# Reshaping a nanobody against a stingray proteinase inhibitor

The target is leukocyte cysteine proteinase inhibitor 1-like, from Hemitrygon akajei.

Target sequence: MEANRTPIWSDPKEADASVQMIADKVRDVVEKMIRATVAIYRANIYRKQDHPDMTGTMYLIKVDIGVPTNYLHMEVYVPHDSESSESILLSVVENYKSKDTLDSLV

Starting nanobody (both chains are numbered sequentially, not by an antibody scheme): QVQLVESGGGLVQAGGSLRLSCAASGNIFSSYNIGWYRQTPGSQRELVATILIDLRRNAGNTNYVDSVKGRFTISGDNAKNTVYLQMSSLKPEDTAVYYCNLFQYSGGYGSYDYYWGQGTQVTVSS

All structures and binding outcomes here are computational predictions, and none has been measured.

## The CDR loops and the target's L89–V92 strand

Problem: The binder's N33, in CDR1, rests on target L90, while its L52, in CDR2, nestles against target M33, L89, L90 and S91. Is predicted binding better after N33->G/L52->E?

Solution: No, it is far worse, and no reliable pose emerges. Glycine removes a side chain and glutamate brings charge to a greasy patch, so either could be responsible.

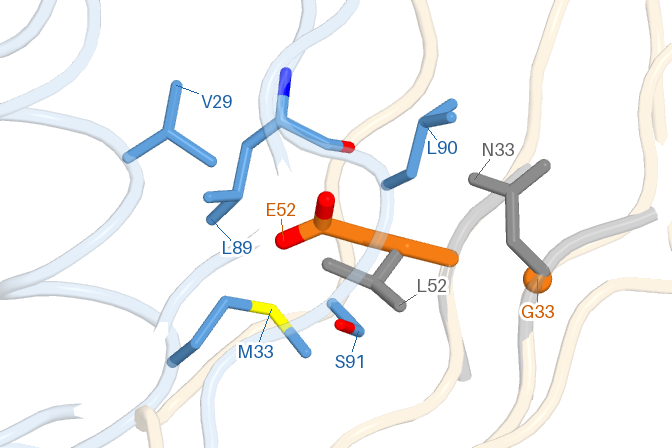
Binder L52->E/N33->G on the earlier pose near target M33, L89 and L90, with old side chains gray, new ones orange and target residues blue. Dashes in these pictures mark polar contacts in a single prediction; a bond that most other predictions lack is treated as absent in the text.

Problem: What is the predicted net effect of L52->D/S111->H, which changes the same leucine and a CDR3 serine with no stable target contact?

Solution: A large loss, again without a trustworthy pose. Aspartate is costly to shield from water and probably suits the nonpolar patch poorly, though histidine may contribute.

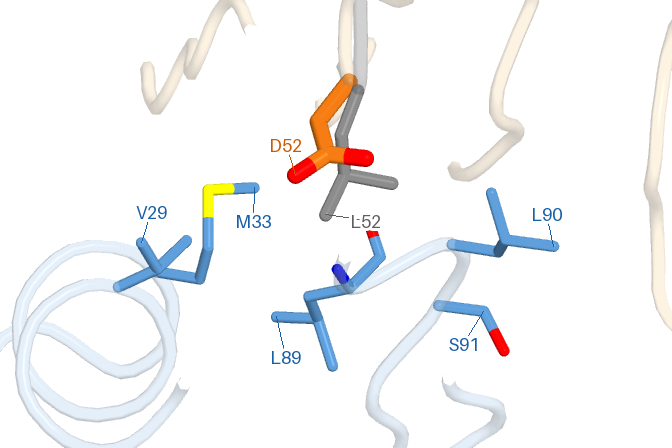
Binder L52->D, laid onto the earlier pose near target M33, L89 and L90.

Problem: The binder's S31, in CDR1, grazes target V92, and its Y109, in CDR3, brushes target D103 and L105. Will the target be bound less tightly in the model after S31->Q/Y109->P?

Solution: No, more tightly, and this becomes the best design so far. Q31 hydrogen-bonds to the backbone of target V92, while P109 makes no lasting contact. Glutamine's longer reach may help, as might proline stiffening the loop.

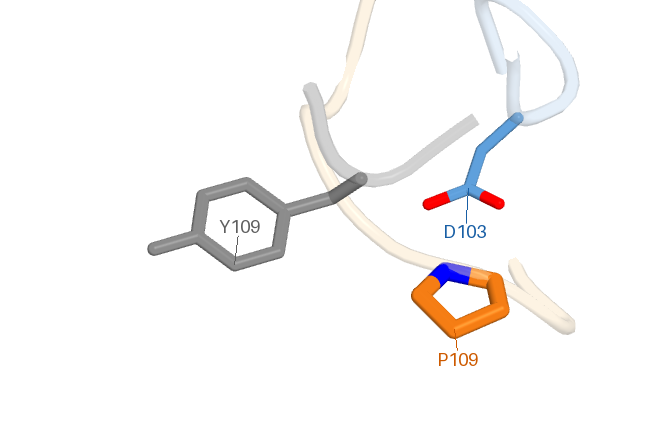
Binder Y109->P near target D103, with the old binder laid onto the new pose.

## CDR2 and the target's K32–R35 stretch

Problem: The binder's R57 lies against target I34, forms backbone hydrogen bonds with I34 and R35, and makes a salt bridge to target E94. Binder I53 skims target M33, and binder Y115 rests on target N4. Does I53->L/R57->D/Y115->F weaken the predicted interaction?

Solution: Yes, greatly. D57 only grazes R35, L53 and F115 hold no contacts, and binder N58 and A59 let go of target R35 and M33. Reversing the charge opposite E94 is the likeliest cause.

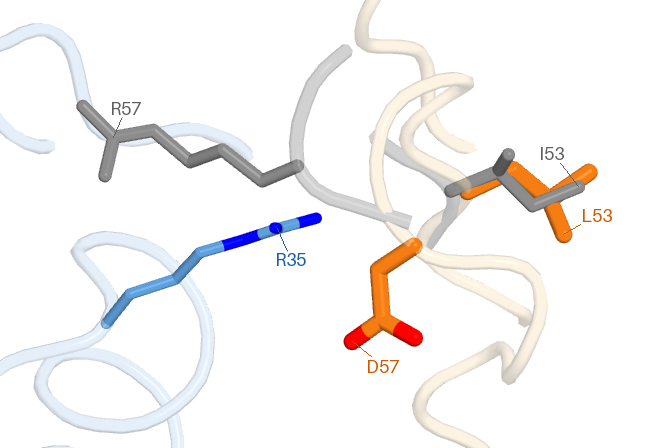
Binder R57->D/I53->L near target R35, with the old binder laid onto the new pose.

Problem: In CDR3, the binder's G107 has no regular partner, and its D113 brushes target T6, W9, S104 and V106. Would you expect R57->A/G107->L/D113->Y, which also replaces the salt-bridging arginine, to loosen the binder's hold?

Solution: Yes, the predicted hold loosens sharply. L107 finds target V93 and Y96, but Y113 finds nothing, A57 loses the arginine's bonds, and binder N58 again releases R35. Position 57 may anchor its neighbours too.

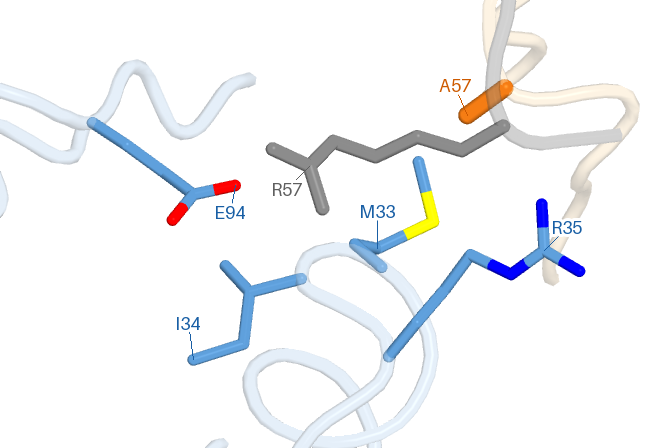
Binder R57->A with target M33, I34, R35 and E94.

Problem: The binder's A59 sits against target M33, while its I53 and D113 make only glancing contacts. Is modelled binding better after I53->V/A59->W/D113->F?

Solution: No, it is much worse, with no dependable pose. Tryptophan may be too large for alanine's spot, although three simultaneous swaps leave the cause open.

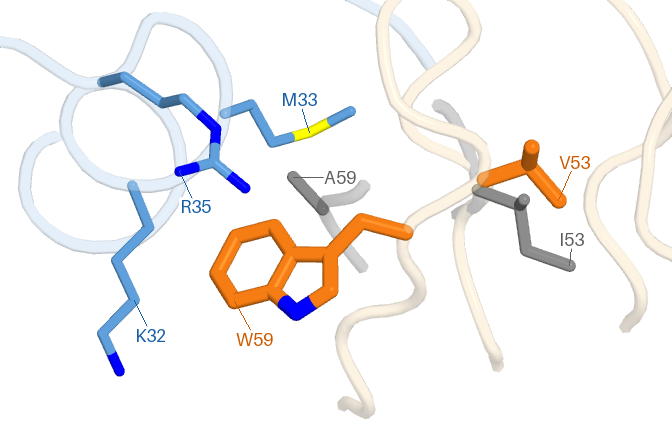
Binder A59->W/I53->V near target K32, M33 and R35.

Problem: The binder's N58 hydrogen-bonds to target R35 through its backbone, and its D113 is peripheral. What is the computed net effect of N58->S/D113->Q?

Solution: Essentially none, so neither swap is kept. S58 merely brushes R35, and Q113 has no steady partner. Apparently neither original side chain is essential.

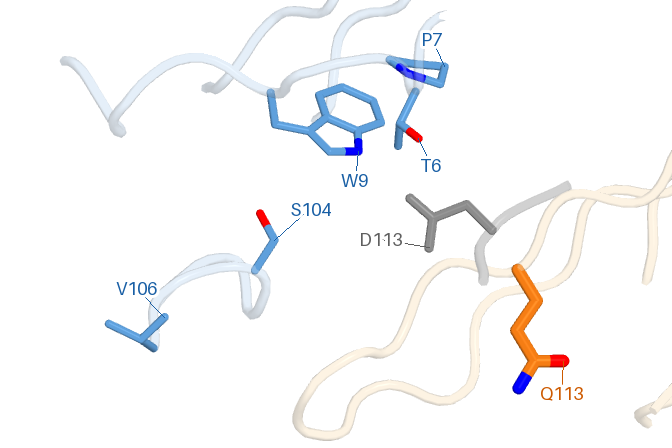
Binder D113->Q near target T6, W9, S104 and V106.

## The target's central strands and their surroundings

Problem: The binder's N33 leans on target L90, and its T50, in CDR2, just reaches target I88. Will the target be bound less tightly in the model after N33->S/T50->K?

Solution: Yes, far less tightly, and the pose becomes uncertain. A long, charged lysine probably fits badly beside I88, and serine may cover less of L90.

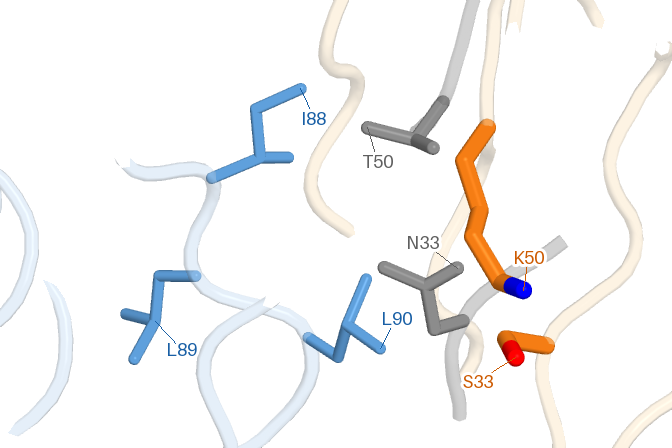
Binder T50->K/N33->S with target I88, L89 and L90.

Problem: The binder's R57 bridges to target E94, while its CDR3 tyrosines Y112 and Y114 skim the target's N-terminal end around N4 and R5. Does R57->K/Y112->S/Y114->H weaken the predicted interaction?

Solution: No, it tightens, and all three swaps carry forward. K57 preserves the salt bridge and backbone bonds, suggesting that a long, positive side chain is what counts. H114 has no firm contact, but S112 hydrogen-bonds to target E75, and binder Y105 and Q44 gain bonds to target H73 and the M54 backbone. No single swap can claim the gain.

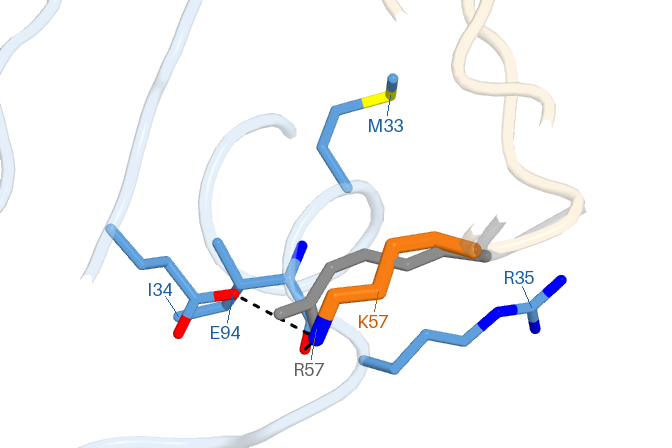
Binder R57->K with target M33, I34, R35 and E94.

Problem: The binder's L52 sits on target M33, L89 and L90, and its G110 grazes target S104. Would you expect L52->F/G110->K to loosen the hold?

Solution: Yes, considerably, by prediction. F52 keeps M33 and L90 but trades L89 for S91 and V92, while K110 hardly engages. Binder H114 gains contacts, yet binder F103 loses target L90. The ring may be the wrong shape, or CDR3 may need its glycine.

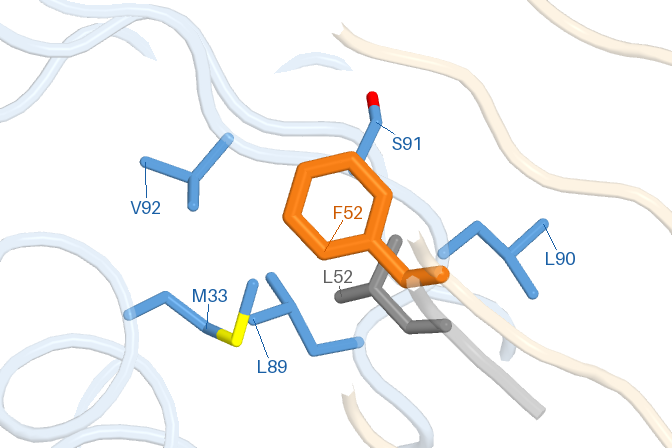
Binder L52->F with target M33 and L89 through V92.

Problem: The binder's Q31 bonds to the target's V92 backbone, and its L52 covers the patch around target M33. Is predicted binding better after Q31->M/L52->I?

Solution: No, far worse. The pose shifts, putting M31 on target M33 and I52 on target V29, and binder K57 and N58 lose hydrogen bonds. Methionine cannot replace glutamine's bond, and isoleucine's earlier branch may spoil the fit.

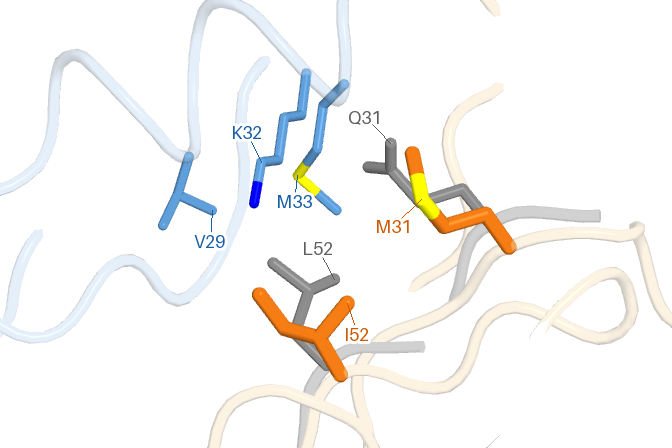
Binder L52->I/Q31->M near target V29, K32 and M33, with the old binder laid onto the new pose.

Problem: The binder's N33 and L52 both touch target L90. What is the predicted net effect of N33->D/L52->Q?

Solution: A heavy loss, with no credible pose. Adding both a charge and a polar amide beside one leucine probably undermines the hydrophobic packing.

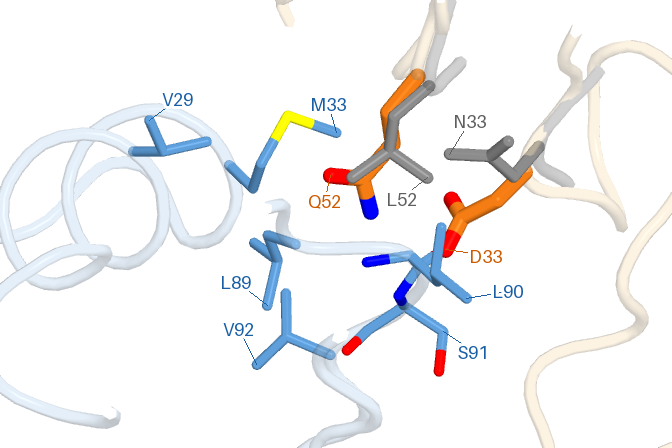
Binder L52->Q/N33->D, laid onto the earlier pose near target M33, L89 and L90.

## CDR3 and the target's sheet and tail

Problem: The binder's Y105 lies against target L60, H73, V93 and Y96 and hydrogen-bonds to H73, while its K57 pairs with target E94. Will the target be bound less tightly in the model after K57->G/Y105->L?

Solution: Yes, much less. G57 loses the salt bridge, and binder N58, A59 and G60 all give up contacts. L105 touches target E75, S91 and V93 but has no hydroxyl for H73. Both losses plausibly matter.

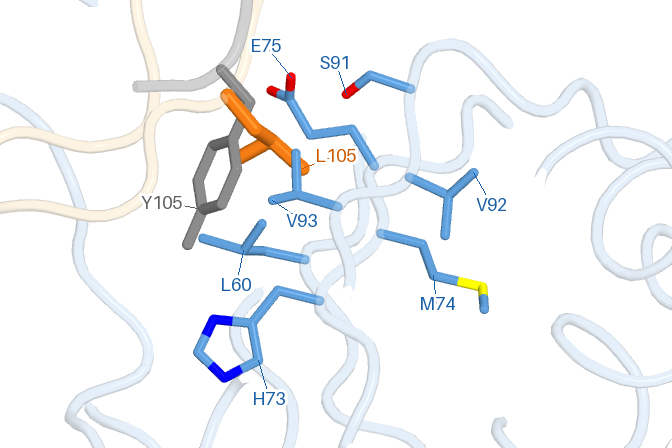
Binder Y105->L with target L60, H73, E75, S91 and V93.

Problem: The binder's F103 presses on target E75, L90 and S91, whereas its S106 has no stable contact. Does F103->G/S106->R weaken the predicted interaction?

Solution: No, it tightens, giving a new best design so far. G103 makes no steady contact, but R106 bonds through its backbone to target Y96. Binder T50 settles on target I88, and binder R45 and G108 gain backbone bonds to target T55 and D103. Removing the ring may let the loop reseat, though the arginine could matter as much.

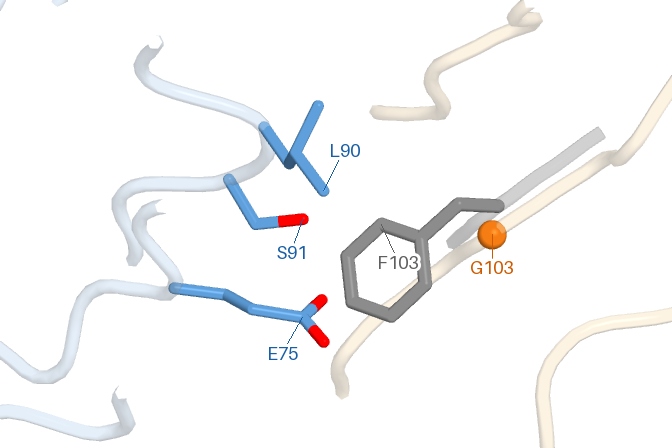
Binder F103->G with target E75, L90 and S91.

Problem: The binder's S111 skims the target's tail from D103 to V106, and its N58 makes a backbone bond to target R35. Would you expect N58->D/S111->L to loosen the hold?

Solution: No, the predicted hold tightens, and both swaps stay. L111 tucks against target W9, R47, L60 and D103, and binder Y105 adds a bond to the target's L102 backbone, though a few other contacts lapse. D58 keeps its backbone bond. Leucine likely buries surface that serine cannot, and aspartate may complement R35's positive charge.

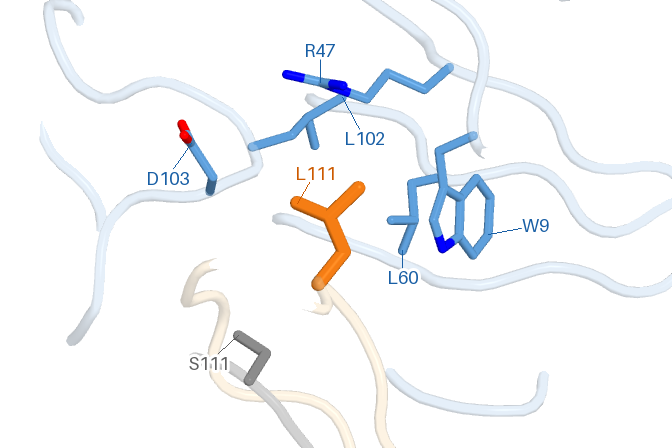
Binder S111->L with target W9, R47, L60, L102 and D103, the old binder laid onto the new pose.

## The M33 patch and the loops around it

Problem: The binder's H114 now hydrogen-bonds to target E75, and its L52 still meets target M33, L89 and L90. Is computed binding better after L52->M/H114->R?

Solution: No, it is far worse, and no convincing pose forms. Methionine stays nonpolar and arginine could pair with E75, so shape or size may be at fault, but there are no contacts to confirm it.

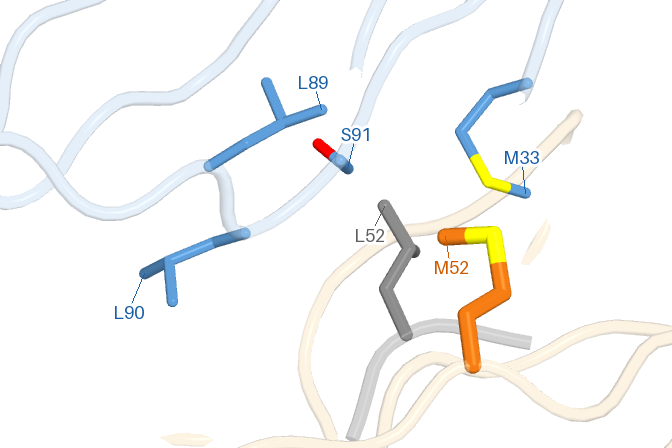
Binder L52->M with target M33, L89, L90 and S91.

Problem: The binder's D54 lightly touches target M33, on which its L52 also rests. What is the predicted net effect of L52->F/D54->Y?

Solution: A steep loss, with the pose unresolved. Two new aromatic rings may overcrowd this part of CDR2.

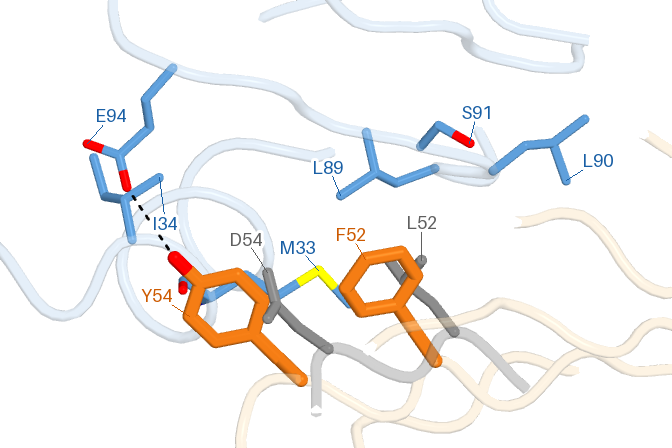
Binder L52->F/D54->Y near target M33, I34, L89, L90 and E94.

Problem: The binder's Q31 holds the target's V92 backbone, and its L52 occupies the nonpolar patch. Will the target be bound less tightly in the model after Q31->I/L52->Q?

Solution: Yes, by a wide margin. The pose shifts: I31 meets target V93 and V106, and Q52 takes over the V92 bond while touching M33 and S91. Binder N33 and K57 lose bonds to the target's L90 and I34 backbones. The new contacts seem a poor trade for the original seating.

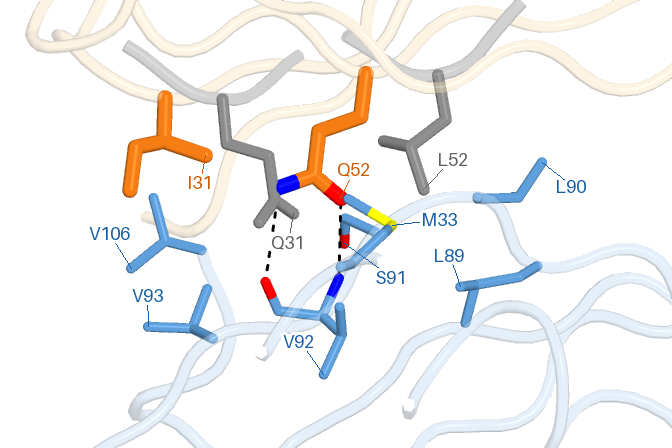
Binder L52->Q/Q31->I with target M33, L90, S91, V92, V93 and V106.

Problem: The binder's G108 makes a backbone-to-backbone hydrogen bond with target D103, and its D54 grazes target M33. Does D54->E/G108->D weaken the predicted interaction?

Solution: Yes, severely, leaving no reliable pose. Aspartate may repel D103 and restrict a turn that needs glycine, although E54 is not ruled out.

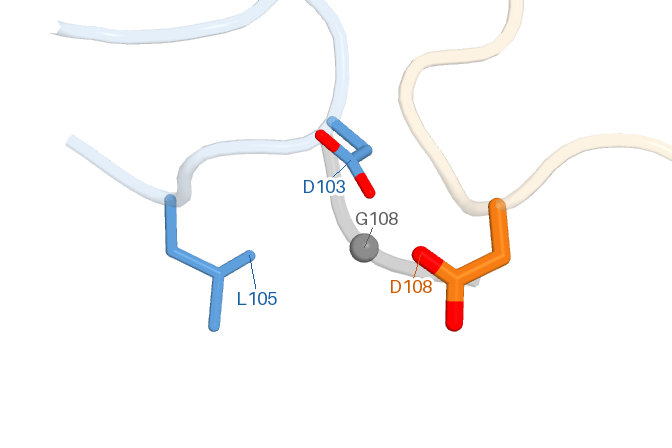
Binder G108->D, laid onto the earlier pose near target D103 and L105.

## The whole interface

The best candidate overall combines S31->Q/Y109->P, R57->K/Y112->S/Y114->H, F103->G/S106->R and N58->D/S111->L. It is predicted to bind far better than the starting design, with a confidently modelled interface.

Its sequence: QVQLVESGGGLVQAGGSLRLSCAASGNIFSQYNIGWYRQTPGSQRELVATILIDLRKDAGNTNYVDSVKGRFTISGDNAKNTVYLQMSSLKPEDTAVYYCNLGQYRGGPGLSDHYWGQGTQVTVSS

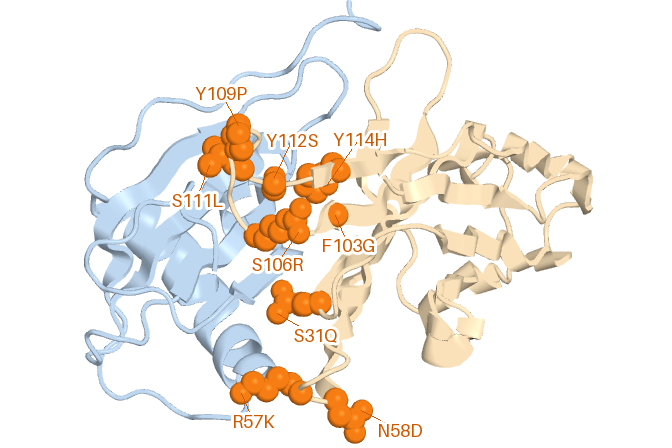
The whole final complex, with the target pale blue, the binder pale orange and side chains that differ from the start as orange spheres.

Since every candidate changes several residues, the lessons for single positions are inferences. In CDR2, the predictions favor leucine at binder position 52 against target M33, L89 and L90, lysine or arginine at 57 opposite target E94, and small residues at 50 and 59. In CDR1, they favor Q31 and N33, whose amides suit the target's V92 and L90 backbones.

In CDR3, they favor Y105 against target H73, leucine at 111 beside target W9 and L60, hydrogen-bond donors at 112 and 114 for target E75, and glycine at 108. Binder position 103 can do without its ring, at least alongside R106. The framework adds support, with binder Y37, Q44, R45 and W116 holding the target's P52–T55 loop and binder L47 covering target Y77 and I88.

The predictions argue against replacing the binder's L52, even with another hydrophobic residue, removing the positive charge at 57, crowding CDR2 with large side chains, or placing an acid beside target D103.